The target is ribosome-binding factor A from Geobacillus kaustophilus: MNIRATRVGEQMKKELSDIISRRLKDPRIGFVTVTDVRVTGDLQQAKVYISVLGDDKQRENTLKALEKAKGFIRSEIGQRIRLRKTPEIFFEIDETMEYGSRIEQLIRQISSDDHPAKEADGEPNNG

The starting binder is a nanobody of 122 residues: EVQLVESGGRLVRTGGSLRLSCAASGRTSDIVAIGWFRQAPGKEREVVAAIYSSSGLSWHADFVKGRFTISRDNAKNTVYLQMNSLKPEDTAVYYCAAETFDSYTGSQSIYWGQGTQVTVSS

The predicted pose of the binder on its target:
């Protein structure tokens, strides 16, 4: 049953990423990355870890907007994933980052294959 | 897969205006949002404004509200930041960033430009 919960979590991560990026039209939702989705073994609950690019105010506003949209998000998930009952969704900030560190870590994420591109010039890497 | 090139940064006087451009190339159909960020010497990079690619809805940070306006030209795959009433504290390197979602693979990525220097003299 861990295999089923893992597969549901992976599928939910893909679908939530699309929903948040393309279907939510709230300008308070900034750059949001779904970093992980962990589904309980009984498939009743899903913890959705997110990273938000921006300051603490942007992070707070994004969480509020996502919580307000939770019903729509859960409905969209239910249409995309064939489950008996759509897991209840709980959003949580990825706790591995501080605000300033989040910006730095996201820069590292977009420098795919761990390119150390920015140190001499202070410029972000171009892809 | 996405390349971003900023342009338009230069020296301007306090109270002046400047328009920055961010030209996107590559797999631009995957772009879901483009944002402007800035980093002043000795400070953390901060978000300035963002615009969604398909809807055109925009967002601006409180510290630039009423002075800066983000906009886009879909035909040119270019996003602009119009900066009015510039102050010395707006001096920074300005970066654009693109959030992408590849619906084929399910991947999310952020791509950054090289940055353009804006200097506001008193």
């Amino acid at each position: 049953m861990n295999i089923r919960a893992t597969r549901v979590g992976e599928q939910m991560k893909k679908e939530l990423s699309d929903i948040i990026s393309r279907r939510l039209k709230d300008p308070r939702i900034g750059f949001v990355t779904v970093t992980d989705v962990r589904v309980t073994g009984d498939l009743q609950q899903a913890k959705v870890y997110i990273s938000v690019l921006g300051d603490d105010k942007q992070r707070e506003n994004t969480l509020k907007a996502l919580e307000k949209a939770k019903g729509f998000i859960r409905s969209e998930i239910g249409q995309r994933i064939r489950l008996r009952k759509t897991p209840e969704i709980f959003f949580e900030i990825d706790e591995t980052m501080e605000y300033g560190s989040r910006i730095e870590q996201l820069i590292r994420q977009i420098s795919s294959d761990d390119h150390p591109a920015k140190e001499a010039d202070g410029e972000p890497n171009n892809g | 897969e996405v390349q971003l090139v900023e342009s338009g940064g230069r020296l301007v006087r306090t109270g002046g205006s400047l328009r920055l451009s961010c030209a996107a190339s590559g797999r631009t159909s995957d772009i879901v949002a483009i944002g402007w960020f800035r980093q002043a010497p000795g400070k953390e990079r901060e978000v300035v404004a963002a615009i969604y690619s398909s809807s055109g809805l925009s967002w601006h940070a409180d510290f630039v509200k009423g002075r800066f306006t983000i906009s886009r030209d879909n035909a040119k795959n270019t996003v602009y930041l119009q900066m009015n009433s510039l102050k010395p504290e707006d001096t920074a390197v300005y970066y654009c960033a693109a959030e992408t979602f590849d619906s084929y693979t399910g991947s999310q990525s952020i791509y950054w430009g090289q940055g353009t220097q804006v200097t506001v003299s008193s």

The site centres on a target loop running from Lys25 to Phe31. A helix carrying Ser17, Asp18, Ser21 and Arg22 leads into it, a strand from Val32 to Val34 leads out, and Leu53 lies nearby.

All structures and outcomes here are computed predictions, and none comes from an experiment. Numbering is sequential along each chain and follows no antibody scheme. Each design edits the running best, initially the starting nanobody, which cannot be placed reliably on the target.

## Design 1

Will Ile34Val + Gly106Lys + Ser107Glu let the binder engage the target more strongly? No, predicted binding is just as poor. Shortening a CDR1 side chain and adding opposite charges to CDR3 yields no dependable pose, so the edits are dropped.

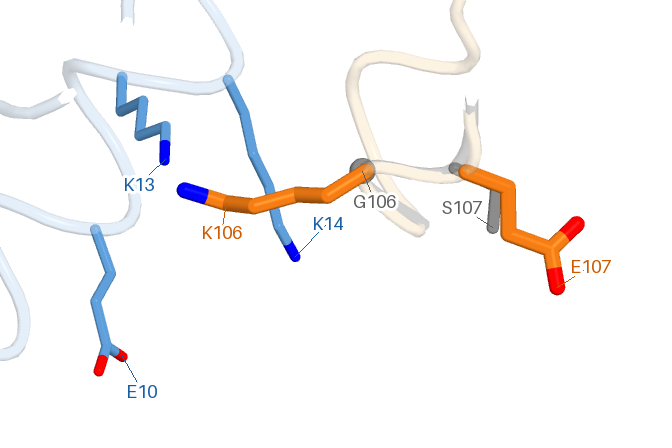
Gly106Lys + Ser107Glu near target Glu10, Lys13 and Lys14, with the old binder laid onto the new pose, old side chains gray, new ones orange and target residues blue. Only one of the repeated predictions is pictured each time, with dashes for its possible hydrogen bonds; only those that persist from model to model count as bonds in the text.

## Design 2

After Val32Tyr + Ser58Tyr + Trp59His, how well does this binder bind? It is predicted to bind as poorly as before. Tyrosines are common in antibody interfaces, but this combination in CDR1 and CDR2 leaves the placement uncertain and is set aside.

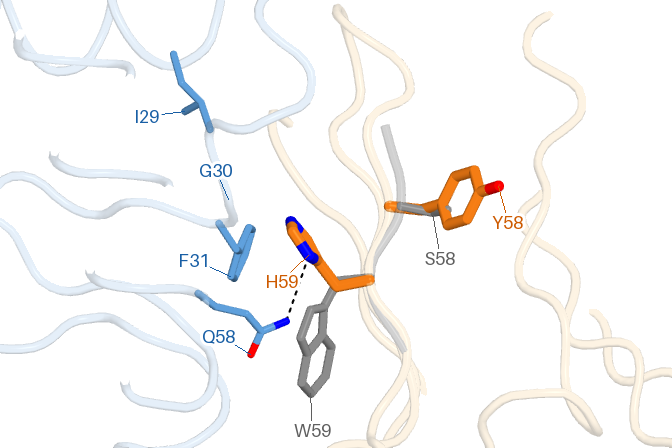
Trp59His + Ser58Tyr near target Ile29, Gly30, Phe31 and Gln58, with the old binder overlaid.

## Design 3

Is Ala33Phe an upgrade over the running best for binding? No, it is a predicted sideways move. An aromatic ring replaces a methyl group in CDR1 without producing a credible interface, and Ala33 stays.

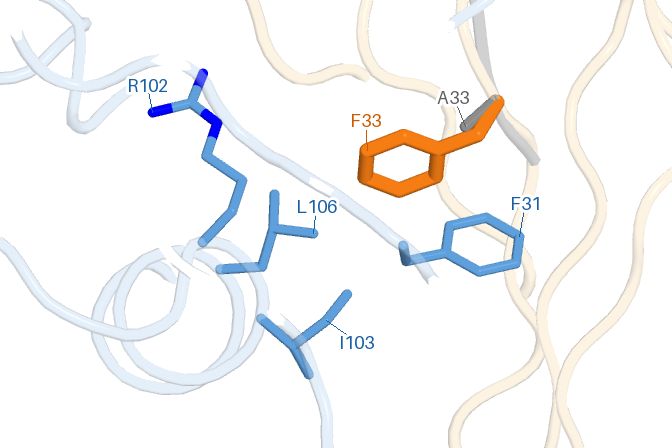
Ala33Phe near target Phe31, Arg102, Ile103 and Leu106, with the old binder overlaid.

## Design 4

Should you expect Ile34Tyr + Tyr104Gln + Tyr111Phe to boost binding? No, expect no change. CDR1 gains a ring while CDR3 loses a ring at one position and a hydroxyl at another. The pose remains unresolved, and nothing is kept.

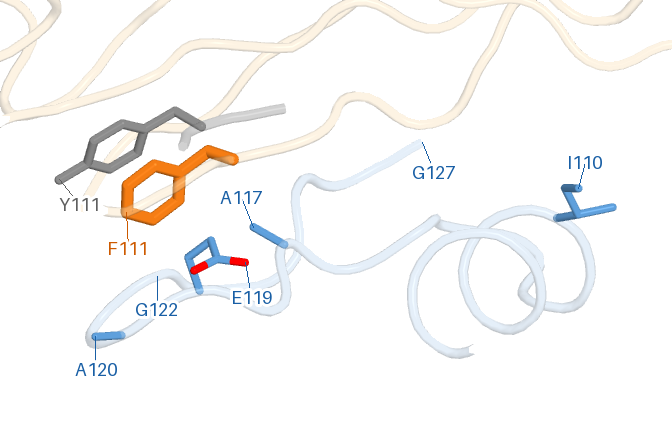
Tyr111Phe near target Ile110, Ala117, Glu119 and Ala120.

## Design 5

How does Gly35Val + Tyr52Lys + Ala97Phe change affinity for the target? Predicted affinity stays equally poor. Extra bulk in CDR1 and CDR3, with a positive charge in CDR2, gives no trustworthy contacts. The edits are discarded.

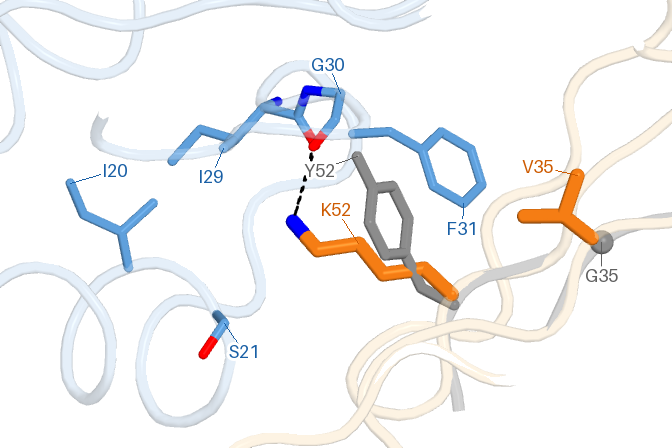
Tyr52Lys + Gly35Val near target Ser21, Ile29, Gly30 and Phe31, with the old binder overlaid.

## Design 6

Will Phe101Asn make the binder hold the target more strongly? No, modelled binding is no stronger. Trading a CDR3 ring for a small polar amide leaves the binder without a clear placement, so Phe101 remains.

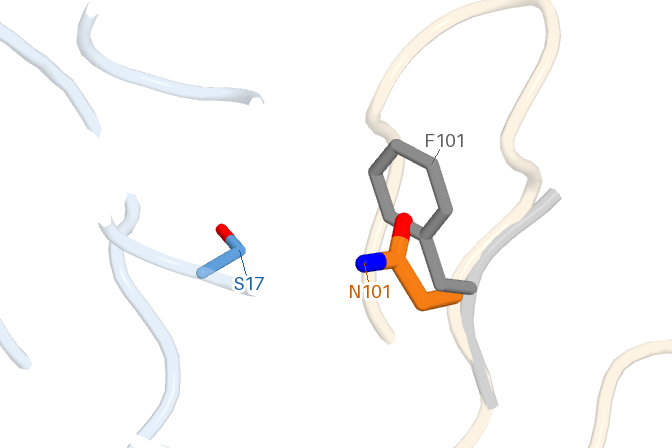
Phe101Asn near target Ser17, with the old binder overlaid.

## Design 7

How well does the binder bind after Val32Tyr alone? About as poorly as before, by prediction. Separated from its partners in design 2, this CDR1 tyrosine still brings no reliable pose and is dropped.

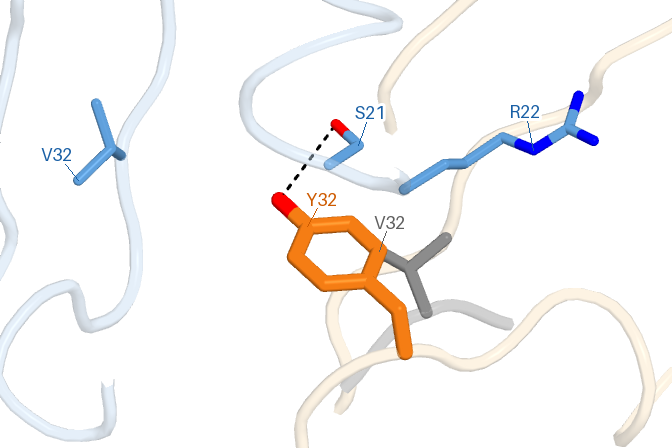
Val32Tyr near target Ser21, Arg22 and Val32.

## Design 8

Is Gly35Tyr + Gln108Ile an upgrade for binding? No, the computed result is a sideways move. A bulkier CDR1 and a more hydrophobic CDR3 do not settle the binder on the target, and neither edit is retained.

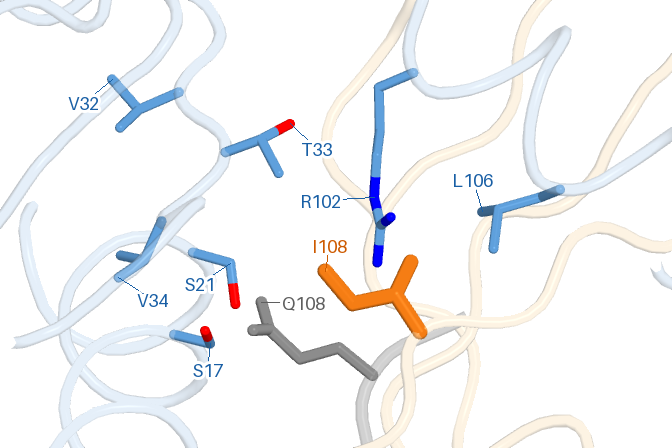
Gln108Ile near target Ser17, Ser21, Val32, Thr33 and Val34.

## Design 9

Is Glu99Gly likely to boost binding? No, expect no change. Glycine removes a negative charge and allows CDR3 more flexibility, but no convincing interface appears. Glu99 stays.

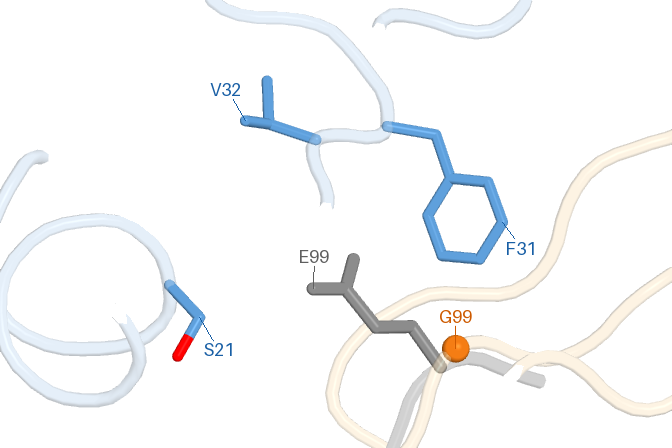
Glu99Gly near target Ser21, Phe31 and Val32.

## Design 10

What does Ile34Val + Tyr52His + Trp59Gln do to affinity? It leaves predicted affinity unchanged. With CDR1 trimmed and smaller, more polar side chains in CDR2, the placement is still in doubt. The edits are set aside.

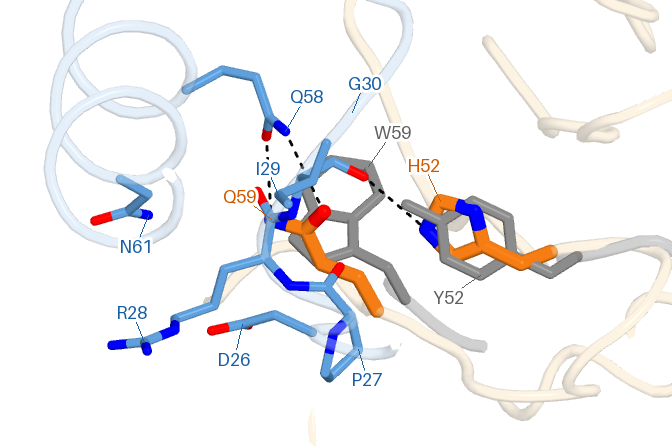
Trp59Gln + Tyr52His near the target loop from Asp26 to Gly30.

## Design 11

Will Leu57Gln let the binder engage more strongly? No, it is modelled as binding equally poorly. Making this CDR2 position polar gives no dependable contacts, and the starting nanobody remains the running best.

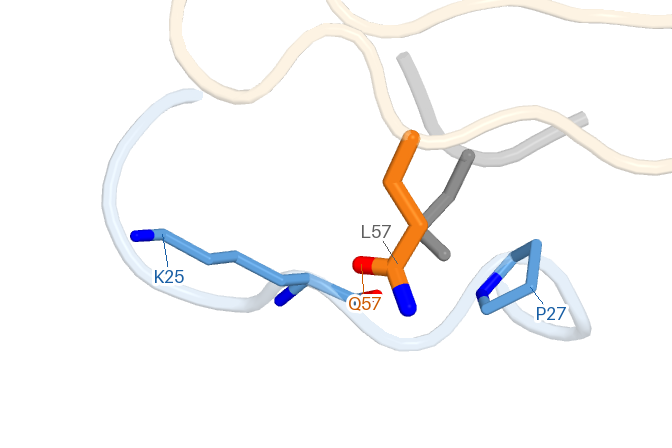
Leu57Gln near target Lys25 and Pro27.

## Design 12

After Ala33Lys + Ser107Glu + Ser109Ala, how well does this binder bind? It is predicted to bind far better than before.

A defined pose appears. In CDR1, Lys33 hydrogen bonds to the backbone of target Gly30 and lies against target Phe31. Lysine suits such a spot because its hydrocarbon stem can rest on a ring while its amino group reaches a backbone carbonyl.

The new CDR3 residues, Glu107 and Ala109, make no persistent contact with the target. The contacts therefore point toward Lys33, but the edits arrive together, and the other two could act through the shape of CDR3. All three are carried forward.

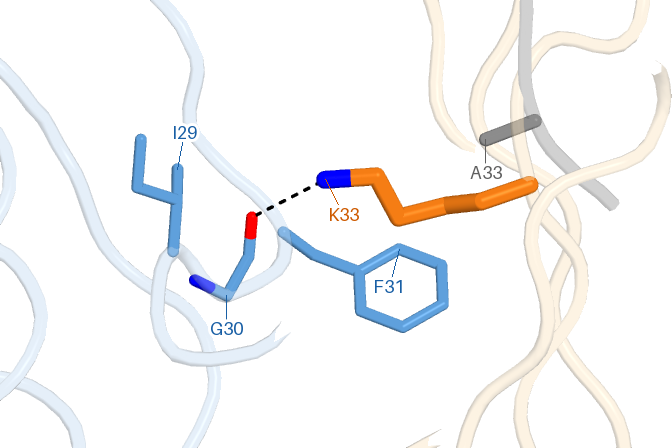
Ala33Lys near target Ile29, Gly30 and Phe31.

## Design 13

Is Val32Thr an upgrade over the running best for binding? Yes, it is a predicted upgrade.

Threonine keeps valine's branched shape but replaces a methyl with a hydroxyl, and either CDR1 side chain rests against target Ser21 and Arg22. The pose shifts, and binder Tyr52 gains a hydrogen bond to the backbone of target Ile29. Since the edited residue keeps the same partners, the benefit may come from this repositioning. Thr32 joins the running best.

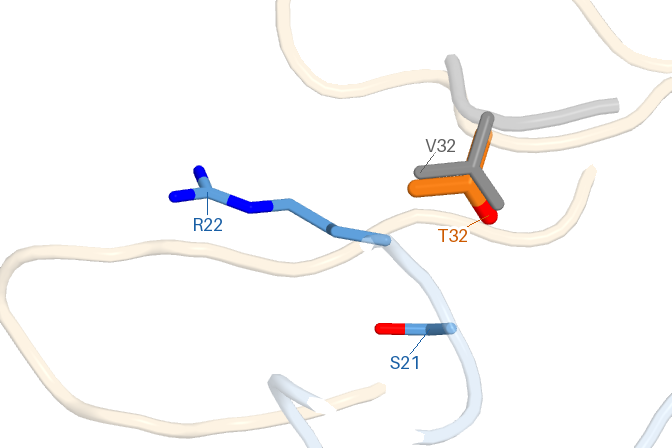
Val32Thr near target Ser21 and Arg22.

## Design 14

Should you expect Ser54Asp to boost binding? Yes, a slight boost is predicted.

In CDR2, Ser54 has no lasting target contact, whereas Asp54 just grazes target Arg22 and Lys25. A negative charge near these positive side chains plausibly adds a little attraction. Binder Lys33 also gains a hydrogen bond to the backbone of target Ile29, which may contribute. Asp54 is kept.

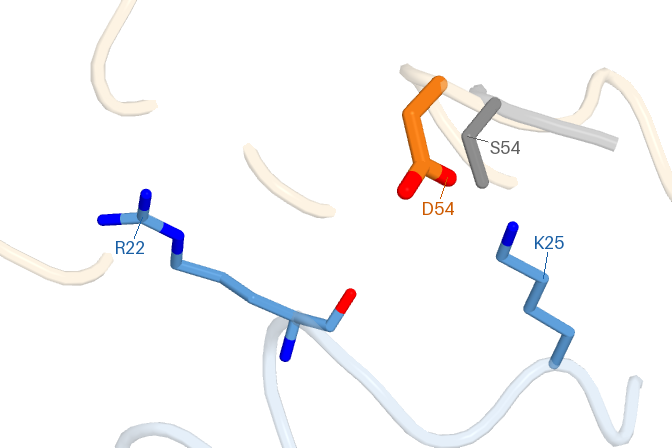
Ser54Asp near target Arg22 and Lys25.

## Design 15

How does Lys33Leu change affinity for the target? It lowers predicted affinity sharply.

Binder Lys33 bonds to the backbone of target Ile29 and Gly30 while leaning on Phe31. With leucine there, the binder can no longer be placed reliably. Leucine offers hydrocarbon surface, but its side chain is shorter and cannot donate a hydrogen bond. This single edit isolates the importance of Lys33 and suggests that its polar tip helps anchor the binder. Lys33 stays.

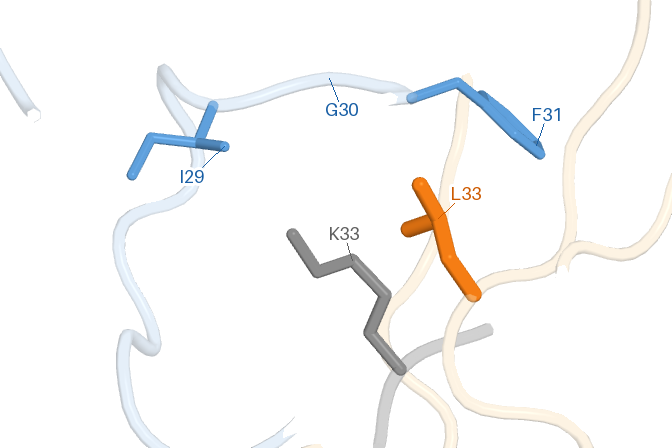
Lys33Leu near target Ile29, Gly30 and Phe31.

## Design 16

Will Phe101Leu let the binder engage the target more strongly? No, it is predicted to engage about as strongly.

In CDR3, Phe101 spreads across Ser17, Asp18, Ser21 and Arg22 of the target helix, while the smaller leucine reaches only Asp18 and Arg22. As the pose shifts, binder Asp54 forms a salt bridge with target Arg22, and binder Arg45 meets target Lys118 and pairs with Glu119. These gains may offset the reduced coverage of the helix. The running best keeps Phe101.

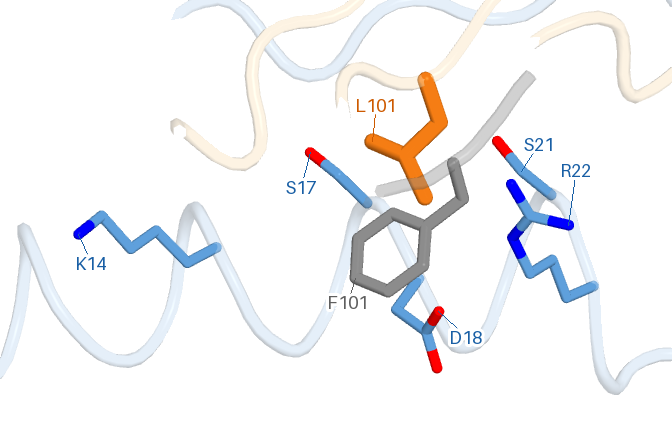
Phe101Leu near target Lys14, Ser17, Asp18, Ser21 and Arg22.

## Design 17

After Lys33Thr, how well does this binder bind? Less well than before, according to the prediction.

Threonine still touches target Phe31 but loses lysine's hydrogen bonds to the Ile29 and Gly30 backbone, presumably because it is too short. The binder moves, and its Glu99, Phe101 and Trp112 lose contacts with target Ser21, Arg22 and Leu53, respectively. New hydrogen bonds, from the backbone of binder Ser29 to target Arg22 and from binder Glu44 to target Gln105, apparently do not compensate. The decline is milder than with leucine, but Lys33 is again retained.

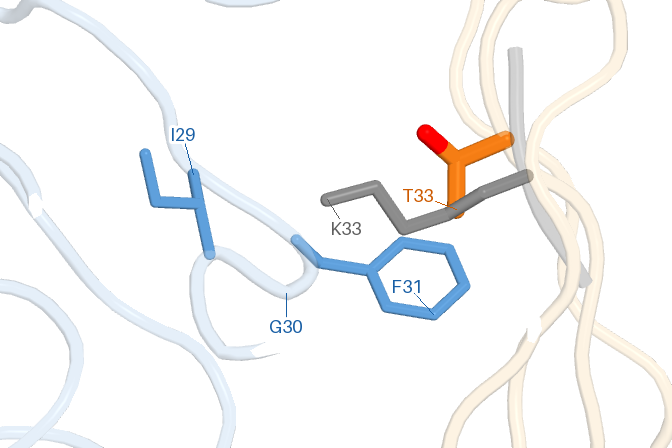
Lys33Thr near target Ile29, Gly30 and Phe31.

## Design 18

Is Thr32Val + Glu99Leu an upgrade over the running best for binding? Yes, it is a large predicted upgrade.

In CDR3, Glu99 hydrogen bonds to target Ser21 and sits against target Phe31. Leucine gives up the bond and keeps the ring contact. A nonpolar side chain plausibly suits that ring better, since burying a carboxylate costs it favorable contact with water. The restored binder Val32 still touches target Ser21 but no longer Arg22.

The pose also shifts, so that binder Glu44 forms a salt bridge with target Arg102 and binder Ile110 meets target Thr33. Because Thr32Val reverses an earlier helpful edit, Leu99 is a tempting explanation, but neither edit is tested alone in this setting. Both are carried forward.

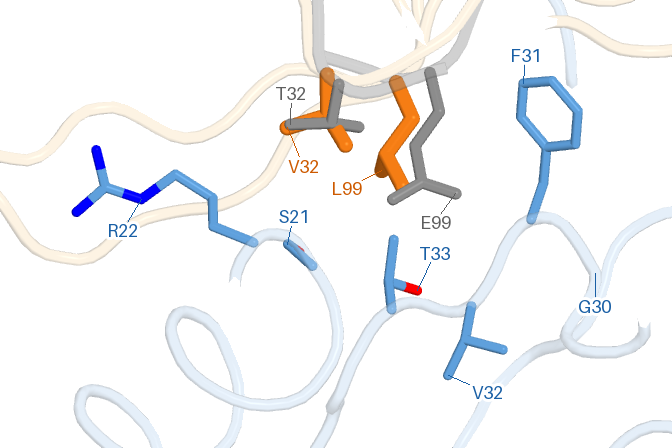
Glu99Leu + Thr32Val near target Ser21, Arg22, Phe31 and Thr33.

## Design 19

Should you expect Ile34Met + Phe101Gly + Gly106Tyr to boost binding? No, expect a decline.

Binder position 34 only brushes target Phe31 with either side chain. Gly101 gives up the ring's packing against target Ser17, Asp18 and Arg22, offering a backbone hydrogen bond to Arg22 instead. Tyr106 lies against target Lys14, Glu15 and Asp18, where glycine only skims Lys14 and Ser17.

In the shifted pose, binder Asp30 and Val32 gain contacts with target Arg22, and binder Glu44 touches target Asp55 but loses its salt bridge to Arg102. Target Lys25 loses both its packing with binder Tyr52 and its salt bridge with Asp54. The losses seem to outweigh the gains, although no single edit can be blamed. None is kept.

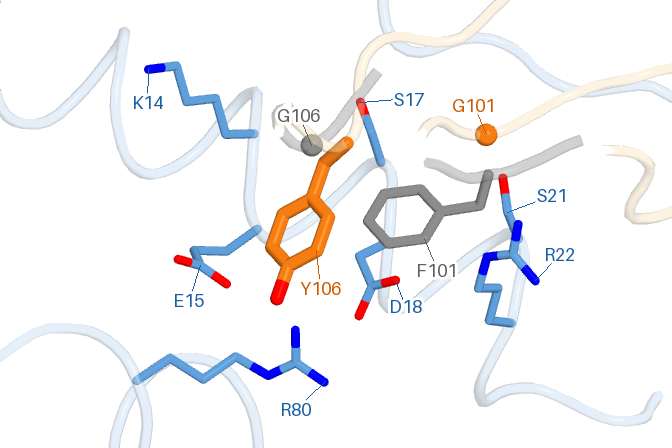
Phe101Gly + Gly106Tyr near target Lys14, Glu15, Ser17, Asp18 and Arg22.

## What the target wants

The overall best is design 18, which is predicted to bind far better than the start and has a confidently modelled interface. Its net edits are Ala33Lys + Ser54Asp + Glu99Leu + Ser107Glu + Ser109Ala.

Its sequence is: EVQLVESGGRLVRTGGSLRLSCAASGRTSDIVKIGWFRQAPGKEREVVAAIYSDSGLSWHADFVKGRFTISRDNAKNTVYLQMNSLKPEDTAVYYCAALTFDSYTGEQAIYWGQGTQVTVSS

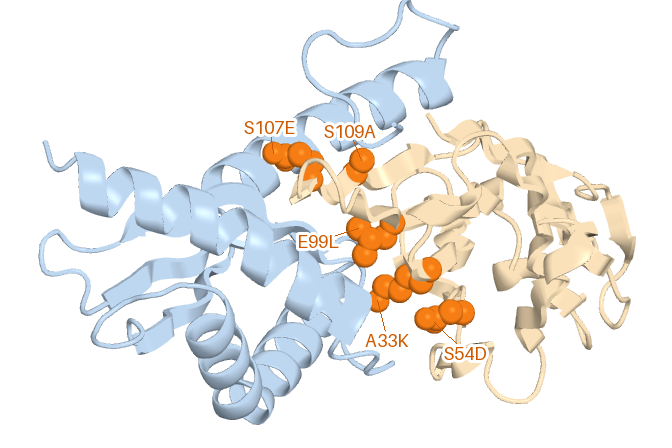
The whole final complex, with the target pale blue, the binder pale orange and side chains that differ from the start as orange spheres.

The predictions favor a binder that bonds to the target loop's backbone and surrounds target Phe31 with nonpolar surface. The clearest preference is at binder position 33, for a long hydrogen bond donor, here lysine. Binder Phe37, Ala50, Leu99 and Ile110 gather around the same ring, while Phe37, Ile110 and Trp112 cover target Leu53.

Around this core, the predictions mildly favor an acid at binder position 54, which pairs with target Lys25, beside the contacts that binder Tyr52, Leu57 and Trp59 make with the loop. Against the helix, phenylalanine and leucine serve about equally at binder position 101. Binder Gln108 hydrogen bonds to target Ser17, Ser21 and the strand backbone, and framework Glu44 pairs with target Arg102, though no edit isolates either role. A small branched side chain at binder position 32 fits beside target Ser21.

The predictions disfavor replacing Lys33 with a shorter or purely hydrophobic side chain. More tentatively, they argue against a charge at binder position 99 and against stripping the side chain from position 101. They also give no support to simply adding aromatic bulk, which never helps in the designs that lack Lys33.